Interviewer: This site on GrdX, from Fretibacterium, mixes oily side chains with charges of both signs. A binder has to cover the former without stranding the latter away from water.

The target sequence is: MKNNTVLVSNNEELCQRVREGRFVKGSSLDVLLSVRNSVHLGSHLLTHPLCGNLRPYQQPFRSVLIREFPGELVDLDSLSMIENAVAVYKSCEGRLLFPEDLETHRRADYAFIDGELMRESLERYGLLSASAVLVPAPLHSLSKGGDSQ

The starting minibinder is: MDERELLLRIIKVAISYGEDVKKENPEKKEDLDQLIRLLRQIRAQVKNGREFHKEVIVDVLESMADEYKDIDEGLEDQFDFIKELIEEYINA

Predicted structure:
Amino acid sequence: MKNNTVLVSNNEELCQRVREGRFVKGSSLDVLLSVRNSVHLGSHLLTHPLCGNLRPYQQPFRSVLIREFPGELVDLDSLSMIENAVAVYKSCEGRLLFPEDLETHRRADYAFIDGELMRESLERYGLLSASAVLVPAPLHSLSKGGDSQ
Amino acid sequence: MDERELLLRIIKVAISYGEDVKKENPEKKEDLDQLIRLLRQIRAQVKNGREFHKEVIVDVLESMADEYKDIDEGLEDQFDFIKELIEEYINA
């Protein structure tokens, strides 16, 4: 068994583009609750569950990278971080911005932004090729992280 | 990836948020219309300028954050997000 790293996200398009995407239908809080369940089963957080600059009610998508360790003891650092993130989101629950409530173009913009903000982490942990996406034409000539075509 | 495209989308999202705040605060319509016009001008400058005026844009965003934070706290978050991306993007 080789690949223990998983993206947990309600961004369906991003989940379909990465090697190991776990799509959670619903709100950003639903994603965090799913991640919390995984942490109780021994998973470790690879990215901060509150990563980003916007408040919970200003963004519809949440993407979190985890590493799964079935049968291991709970990682207390991961547990502390995810419980705090869930508490923050629950304090905003009545104001959460839901993807299905947005106009299609607005939702697409948020999905694009979420994917691009996650790109470096996804590449670091081997879930996304640095050069594979959206470049059927001539190379992007300068990039860090090995963008080549 | 295209960092300019990411920036343009983040500004577009900020404009949409401003429209939501305007709907919820009709007594502030004139102030929020001015804010939205400024964001549209910043977006146009980023889109059309080869060397969009990064430091001027950052100064404007800082002033907007101070001026509009009392209307809705989320507006300050939006301006700070744009500012941070411009500052990180500058050294590409």

How do they meet?

Designer: Every structure and binding effect here is computed, not measured. The binder's helix 1 lies along the target's R106, D109, Y110, F112, I113 and E116. Its helix 4 meets the target stretch from N53 to Q58. Each step mutates the best design so far, which we call the reference.

Interviewer: What does M1H do?

Designer: It is predicted to bind about as well, so the reference stays. The binder's first residue, in a loop, rests against target E116 as methionine. Histidine only grazes E116 and R119, suggesting that the original contact contributes little.

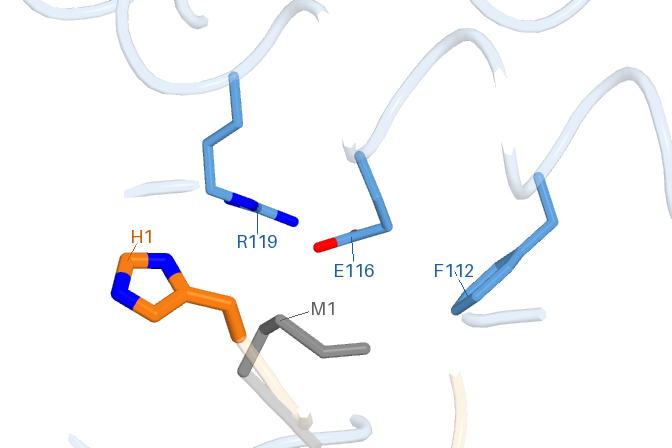
M1H near target F112, E116 and R119, with the old side chain gray, the new one orange and target residues blue. In every panel, a dashed line is a polar contact in that particular model; some don't hold up in repeat predictions, and the text doesn't count them.

Interviewer: And L6Y, in helix 1?

Designer: That is expected to be a weaker binder. Leucine sits against target I113 and E116. The variant has no reliable placement, so I can only infer that a large ring with a polar tip fits that space poorly.

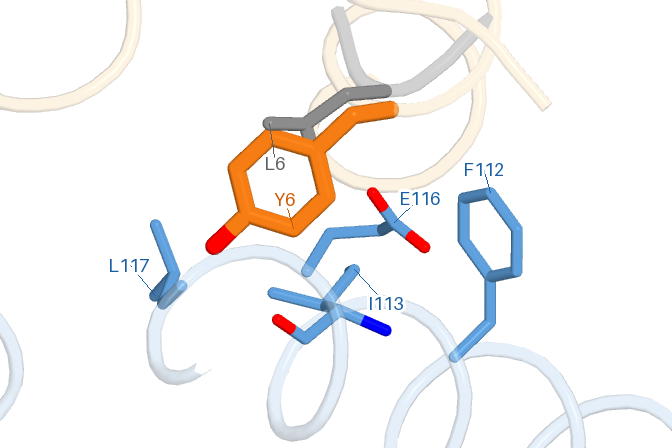
L6Y, laid onto the earlier design's pose, beside target F112, I113, E116 and L117.

Interviewer: What about S16Q+Q78I?

Designer: The pair is predicted to bind worse. In the reference, S16 in helix 1 touches target R106, and Q78 in helix 4 brushes target L54 and Q58. The new arrangement is uncertain, and neither mutation can be singled out.

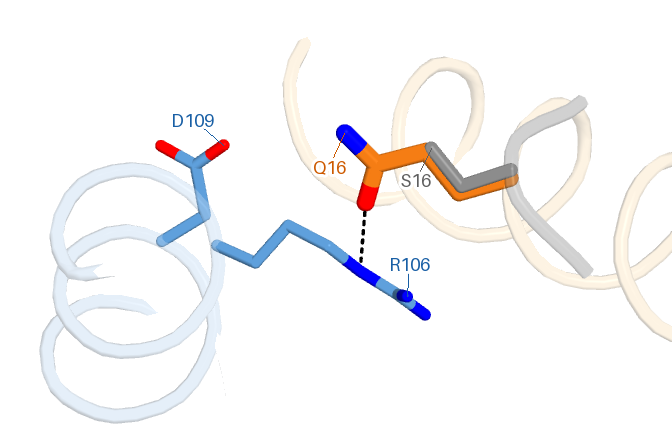
S16Q with target R106 and D109.

Interviewer: How does K12R+F81A fare?

Designer: It is expected to be a weaker binder. K12 in helix 1 forms a salt bridge with target D109, while F81 in helix 4 lies against target N53 and L54. Arginine keeps the charge, whereas alanine removes a whole ring. That makes F81A suspect, but the pose is unresolved and this step cannot separate them.

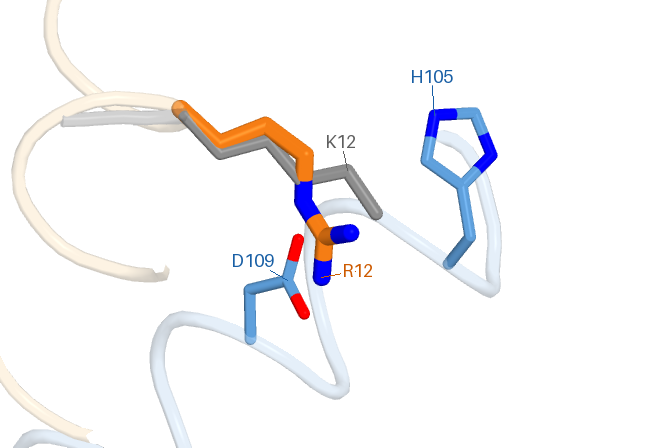
K12R, laid onto the earlier design's pose, near target H105 and D109.

Interviewer: What happens with M1S?

Designer: Predicted binding is essentially unchanged, and the reference stands. Serine gives up the contact with target E116 and just skims target Q149, while binder D2 comes near the like-charged E116. Again, methionine seems dispensable.

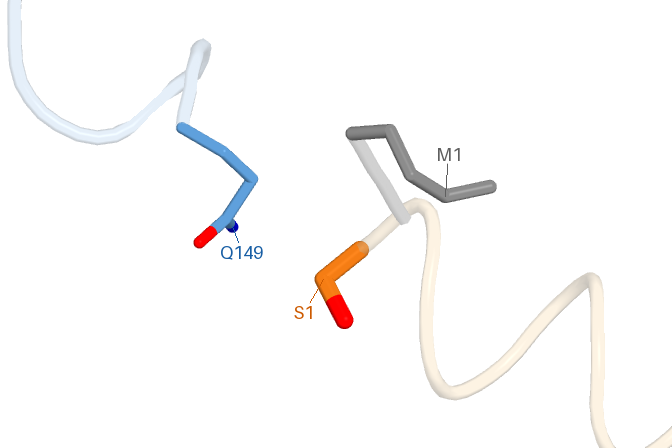
M1S near target Q149, with the old binder laid onto the new pose.

Interviewer: And L6I?

Designer: It is predicted to bind far worse. No dependable pose shows what replaces leucine's contacts with target I113 and E116. Isoleucine is the same size but branches nearer the backbone, so shape probably matters here, beyond oiliness.

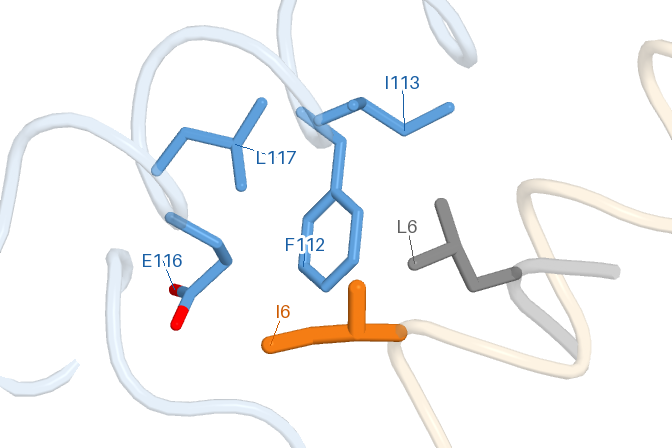
L6I beside target F112, I113, E116 and L117.

Interviewer: What does D77G do to helix 4?

Designer: It is expected to be neither a stronger nor a weaker binder, so it isn't kept. The salt bridge to target R55 disappears, and glycine scarcely reaches target N53 and L54. Binder F81 gains contact with target L117. Either the bridge is worth little, or that gain offsets it.

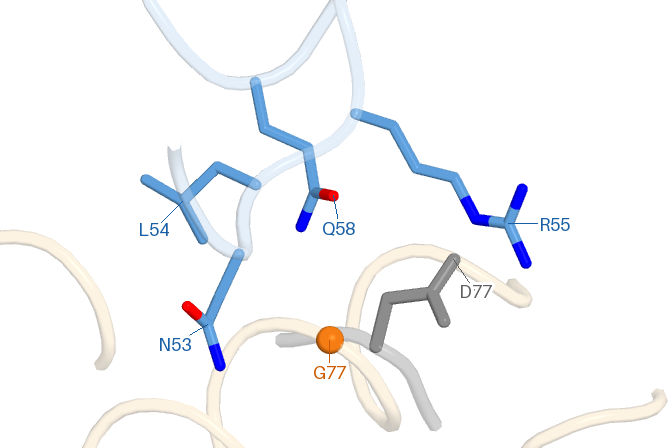
D77G with target N53, L54, R55 and Q58.

Interviewer: How about L6V+S16V?

Designer: This is expected to be a much weaker binder. Both mutations put early branching into helix 1, where the old residues meet target I113, E116 and R106. The placement is unreliable. The loss echoes L6I, though S16V may contribute too.

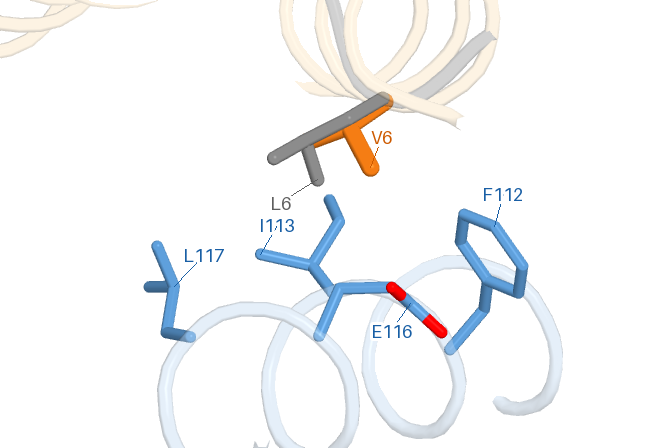
L6V, laid onto the earlier design's pose, beside target F112, I113, E116 and L117.

Interviewer: And K12R by itself?

Designer: It is predicted to bind better and becomes the reference. The salt bridge to target D109 survives while the pose shifts. Arginine's broad charged group may meet the carboxylate at a better angle, although the contacts don't establish that. This also points to F81A as the liability in the earlier pair.

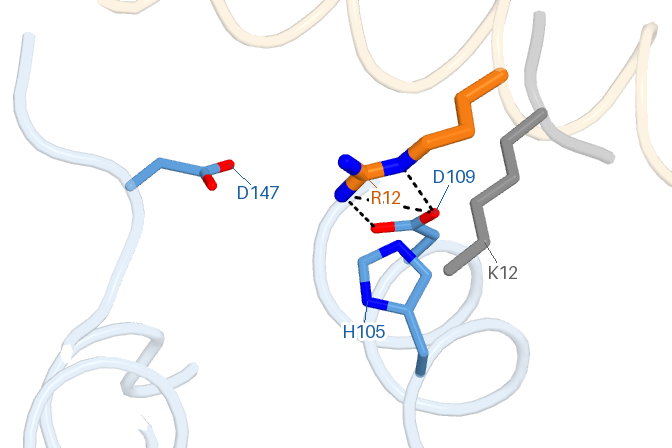
K12R with target H105, D109 and D147.

Interviewer: What comes of R12Y+S16L?

Designer: That variant is predicted to bind much worse. It removes the charge paired with target D109 and puts an oily group where serine meets target R106. Both could be awkward on this charged patch, but without a trustworthy pose I can't divide the blame.

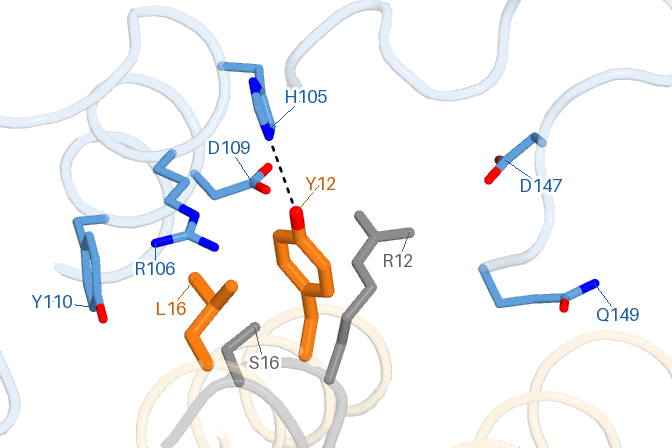
R12Y+S16L with target H105, R106, D109, Y110, D147 and Q149.

Interviewer: And I10V, in helix 1?

Designer: It is expected to be a stronger binder, and is the new reference. Valine keeps isoleucine's contact with target I113, and binder F81 now reaches both I113 and L117 on the target. Trimming a methyl group plausibly lets the oily surfaces settle closer.

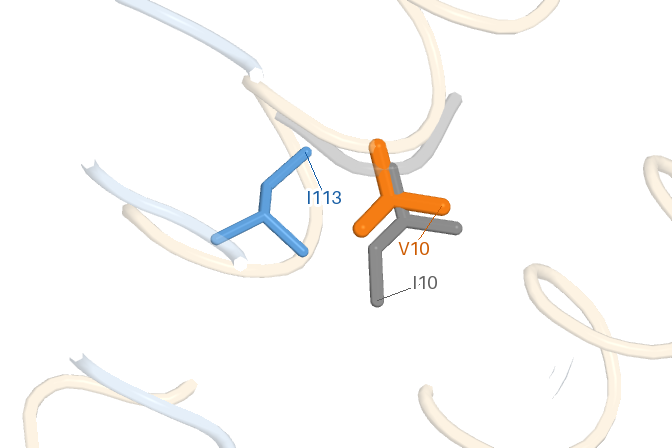
I10V against target I113.

Interviewer: What does R12M do?

Designer: It is predicted to bind about equally well, so arginine stays. The bridge to target D109 dwindles to a faint contact and the pose shifts. Binder M1 gains target F112, and binder R9 meets target P138 and hydrogen-bonds to S141. These gains may compensate, so the bridge from position 12 appears replaceable.

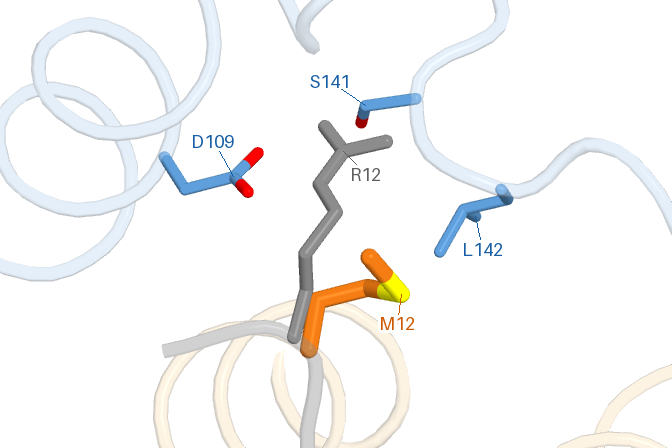
R12M near target D109, S141 and L142.

Interviewer: How does E5L turn out?

Designer: It is expected to be a weaker binder. This helix 1 position lies against target F112 as either glutamate or leucine, so the contacts don't explain the loss. An aromatic neighbor evidently doesn't guarantee that an oilier residue helps.

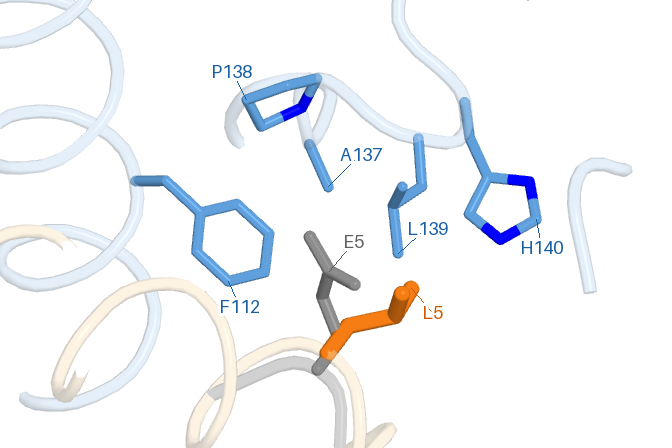
E5L with target F112, A137, P138, L139 and H140.

Interviewer: What about D2R+K47E?

Designer: Together they are predicted to bind better, and both enter the reference. D2, in helix 1, has no lasting target contact. Arginine there forms a salt bridge with target E116 and leans against target R119 despite their like charges. Position 47, in helix 2, makes no consistent contact either way. The new bridge is a plausible cause, but neither mutation is tested alone.

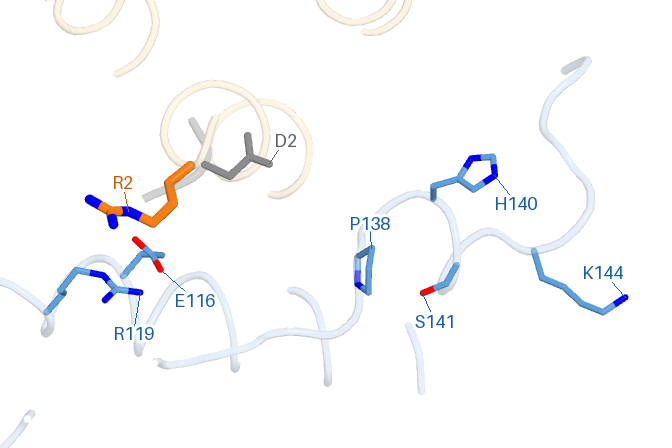
D2R with target E116, R119, P138, H140, S141 and K144.

Interviewer: And L75F+F81R, both in helix 4?

Designer: The result is expected to be a weaker binder. Position 75 loses its faint touch on target Q58. F81 spans target N53, L54, I113 and L117, but arginine keeps only L54, and binder D77 loses some contact with target R55. A charge probably suits that largely oily patch poorly, though L75F may share responsibility.

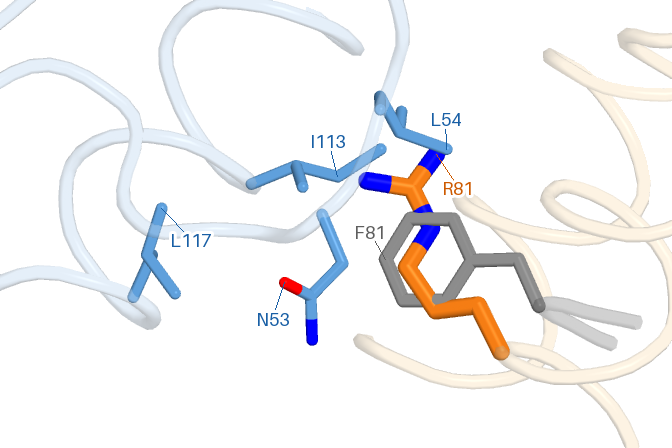
F81R with target N53, L54, I113 and L117.

Interviewer: What does S16Y+D77A give?

Designer: A design predicted to bind better, which becomes the reference. Serine touches only target R106, whereas tyrosine lies along H105, R106 and D109 and hydrogen-bonds to D109. A ring with a hydroxyl can offer both surface and a polar partner. Alanine gives up the bridge to target R55 and only brushes N53, L54 and Q58. Meanwhile binder Y17 gains target Y57, and binder Q78 settles against target L54. The credit belongs to the pair.

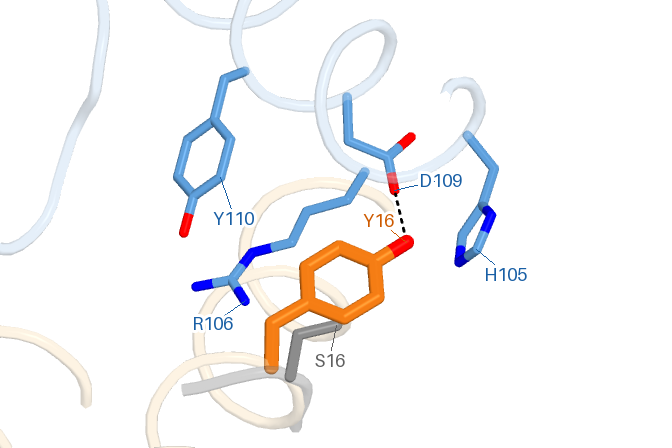
S16Y with target H105, R106, D109 and Y110.

Interviewer: And R12A+F81K?

Designer: That is predicted to bind worse, so the reference stands. Alanine cannot bridge to target D109, and lysine trades the ring's broad contact for a light touch on target L117. Binder L6 loses target F112, and binder R9 loses some contact with target D109. Binder I15, Y16 and R43 pick up target L142, apparently without making up the difference. Either mutation could contribute.

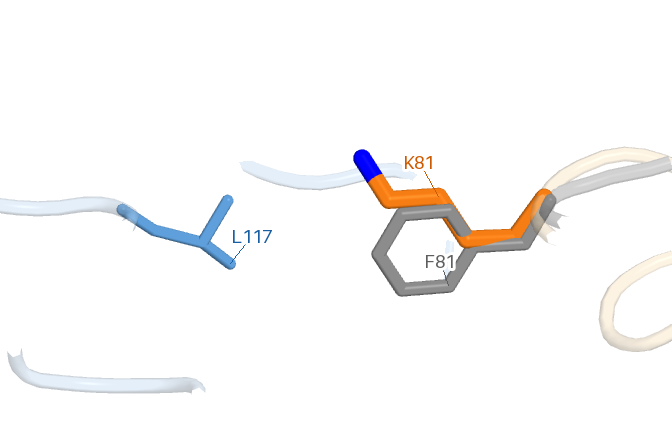
F81K near target L117, with the old binder laid onto the new pose.

Interviewer: Which design comes out best overall?

Designer: The one carrying D2R+I10V+K12R+S16Y+K47E+D77A. It is expected to be a far stronger binder than the start, and its modelled interface is confident.

Its sequence is: MRERELLLRVIRVAIYYGEDVKKENPEKKEDLDQLIRLLRQIRAQVENGREFHKEVIVDVLESMADEYKDIDEGLEAQFDFIKELIEEYINA

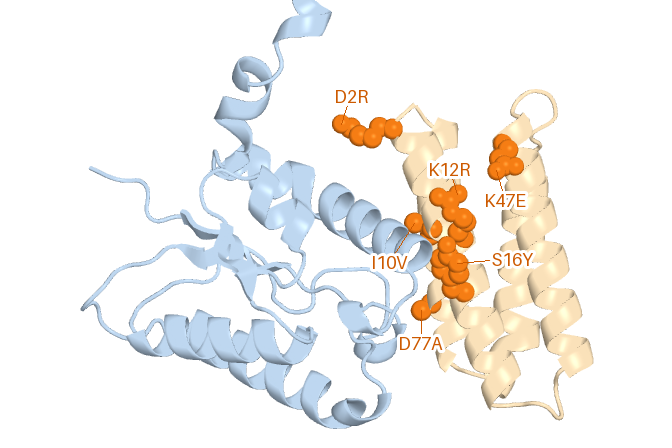
The whole final complex, with the target pale blue, the binder pale orange and side chains that differ from the start as orange spheres.

Interviewer: So what does this target want from a binder?

Designer: The predictions favor a closely fitted oily center around target I113, with leucine at binder position 6, valine at 10 and phenylalanine at 81. Binder V13 and the stalk of R9 also cover it, though neither is varied.

Around that center, they favor complementary polar groups. Arginine at 12 pairs with target D109, although methionine does about as well. Arginine at 2 meets target E116, and tyrosine at 16 lies along target H105, R106 and D109, each supported only as part of a pair of mutations. Untested contacts complete the rim: binder D20 with target R106, Y17 with Y57 and Q58, E73 with R55, G74 with Q58, and E84 with N53. Position 1 seems tolerant, and 77 need not be acidic.

The predictions argue against early branching or tyrosine at 6, and against leucine in place of glutamate at 5. They also discourage a tiny or positively charged side chain at 81, since every variant that gives up that ring, always alongside another mutation, is predicted to bind worse.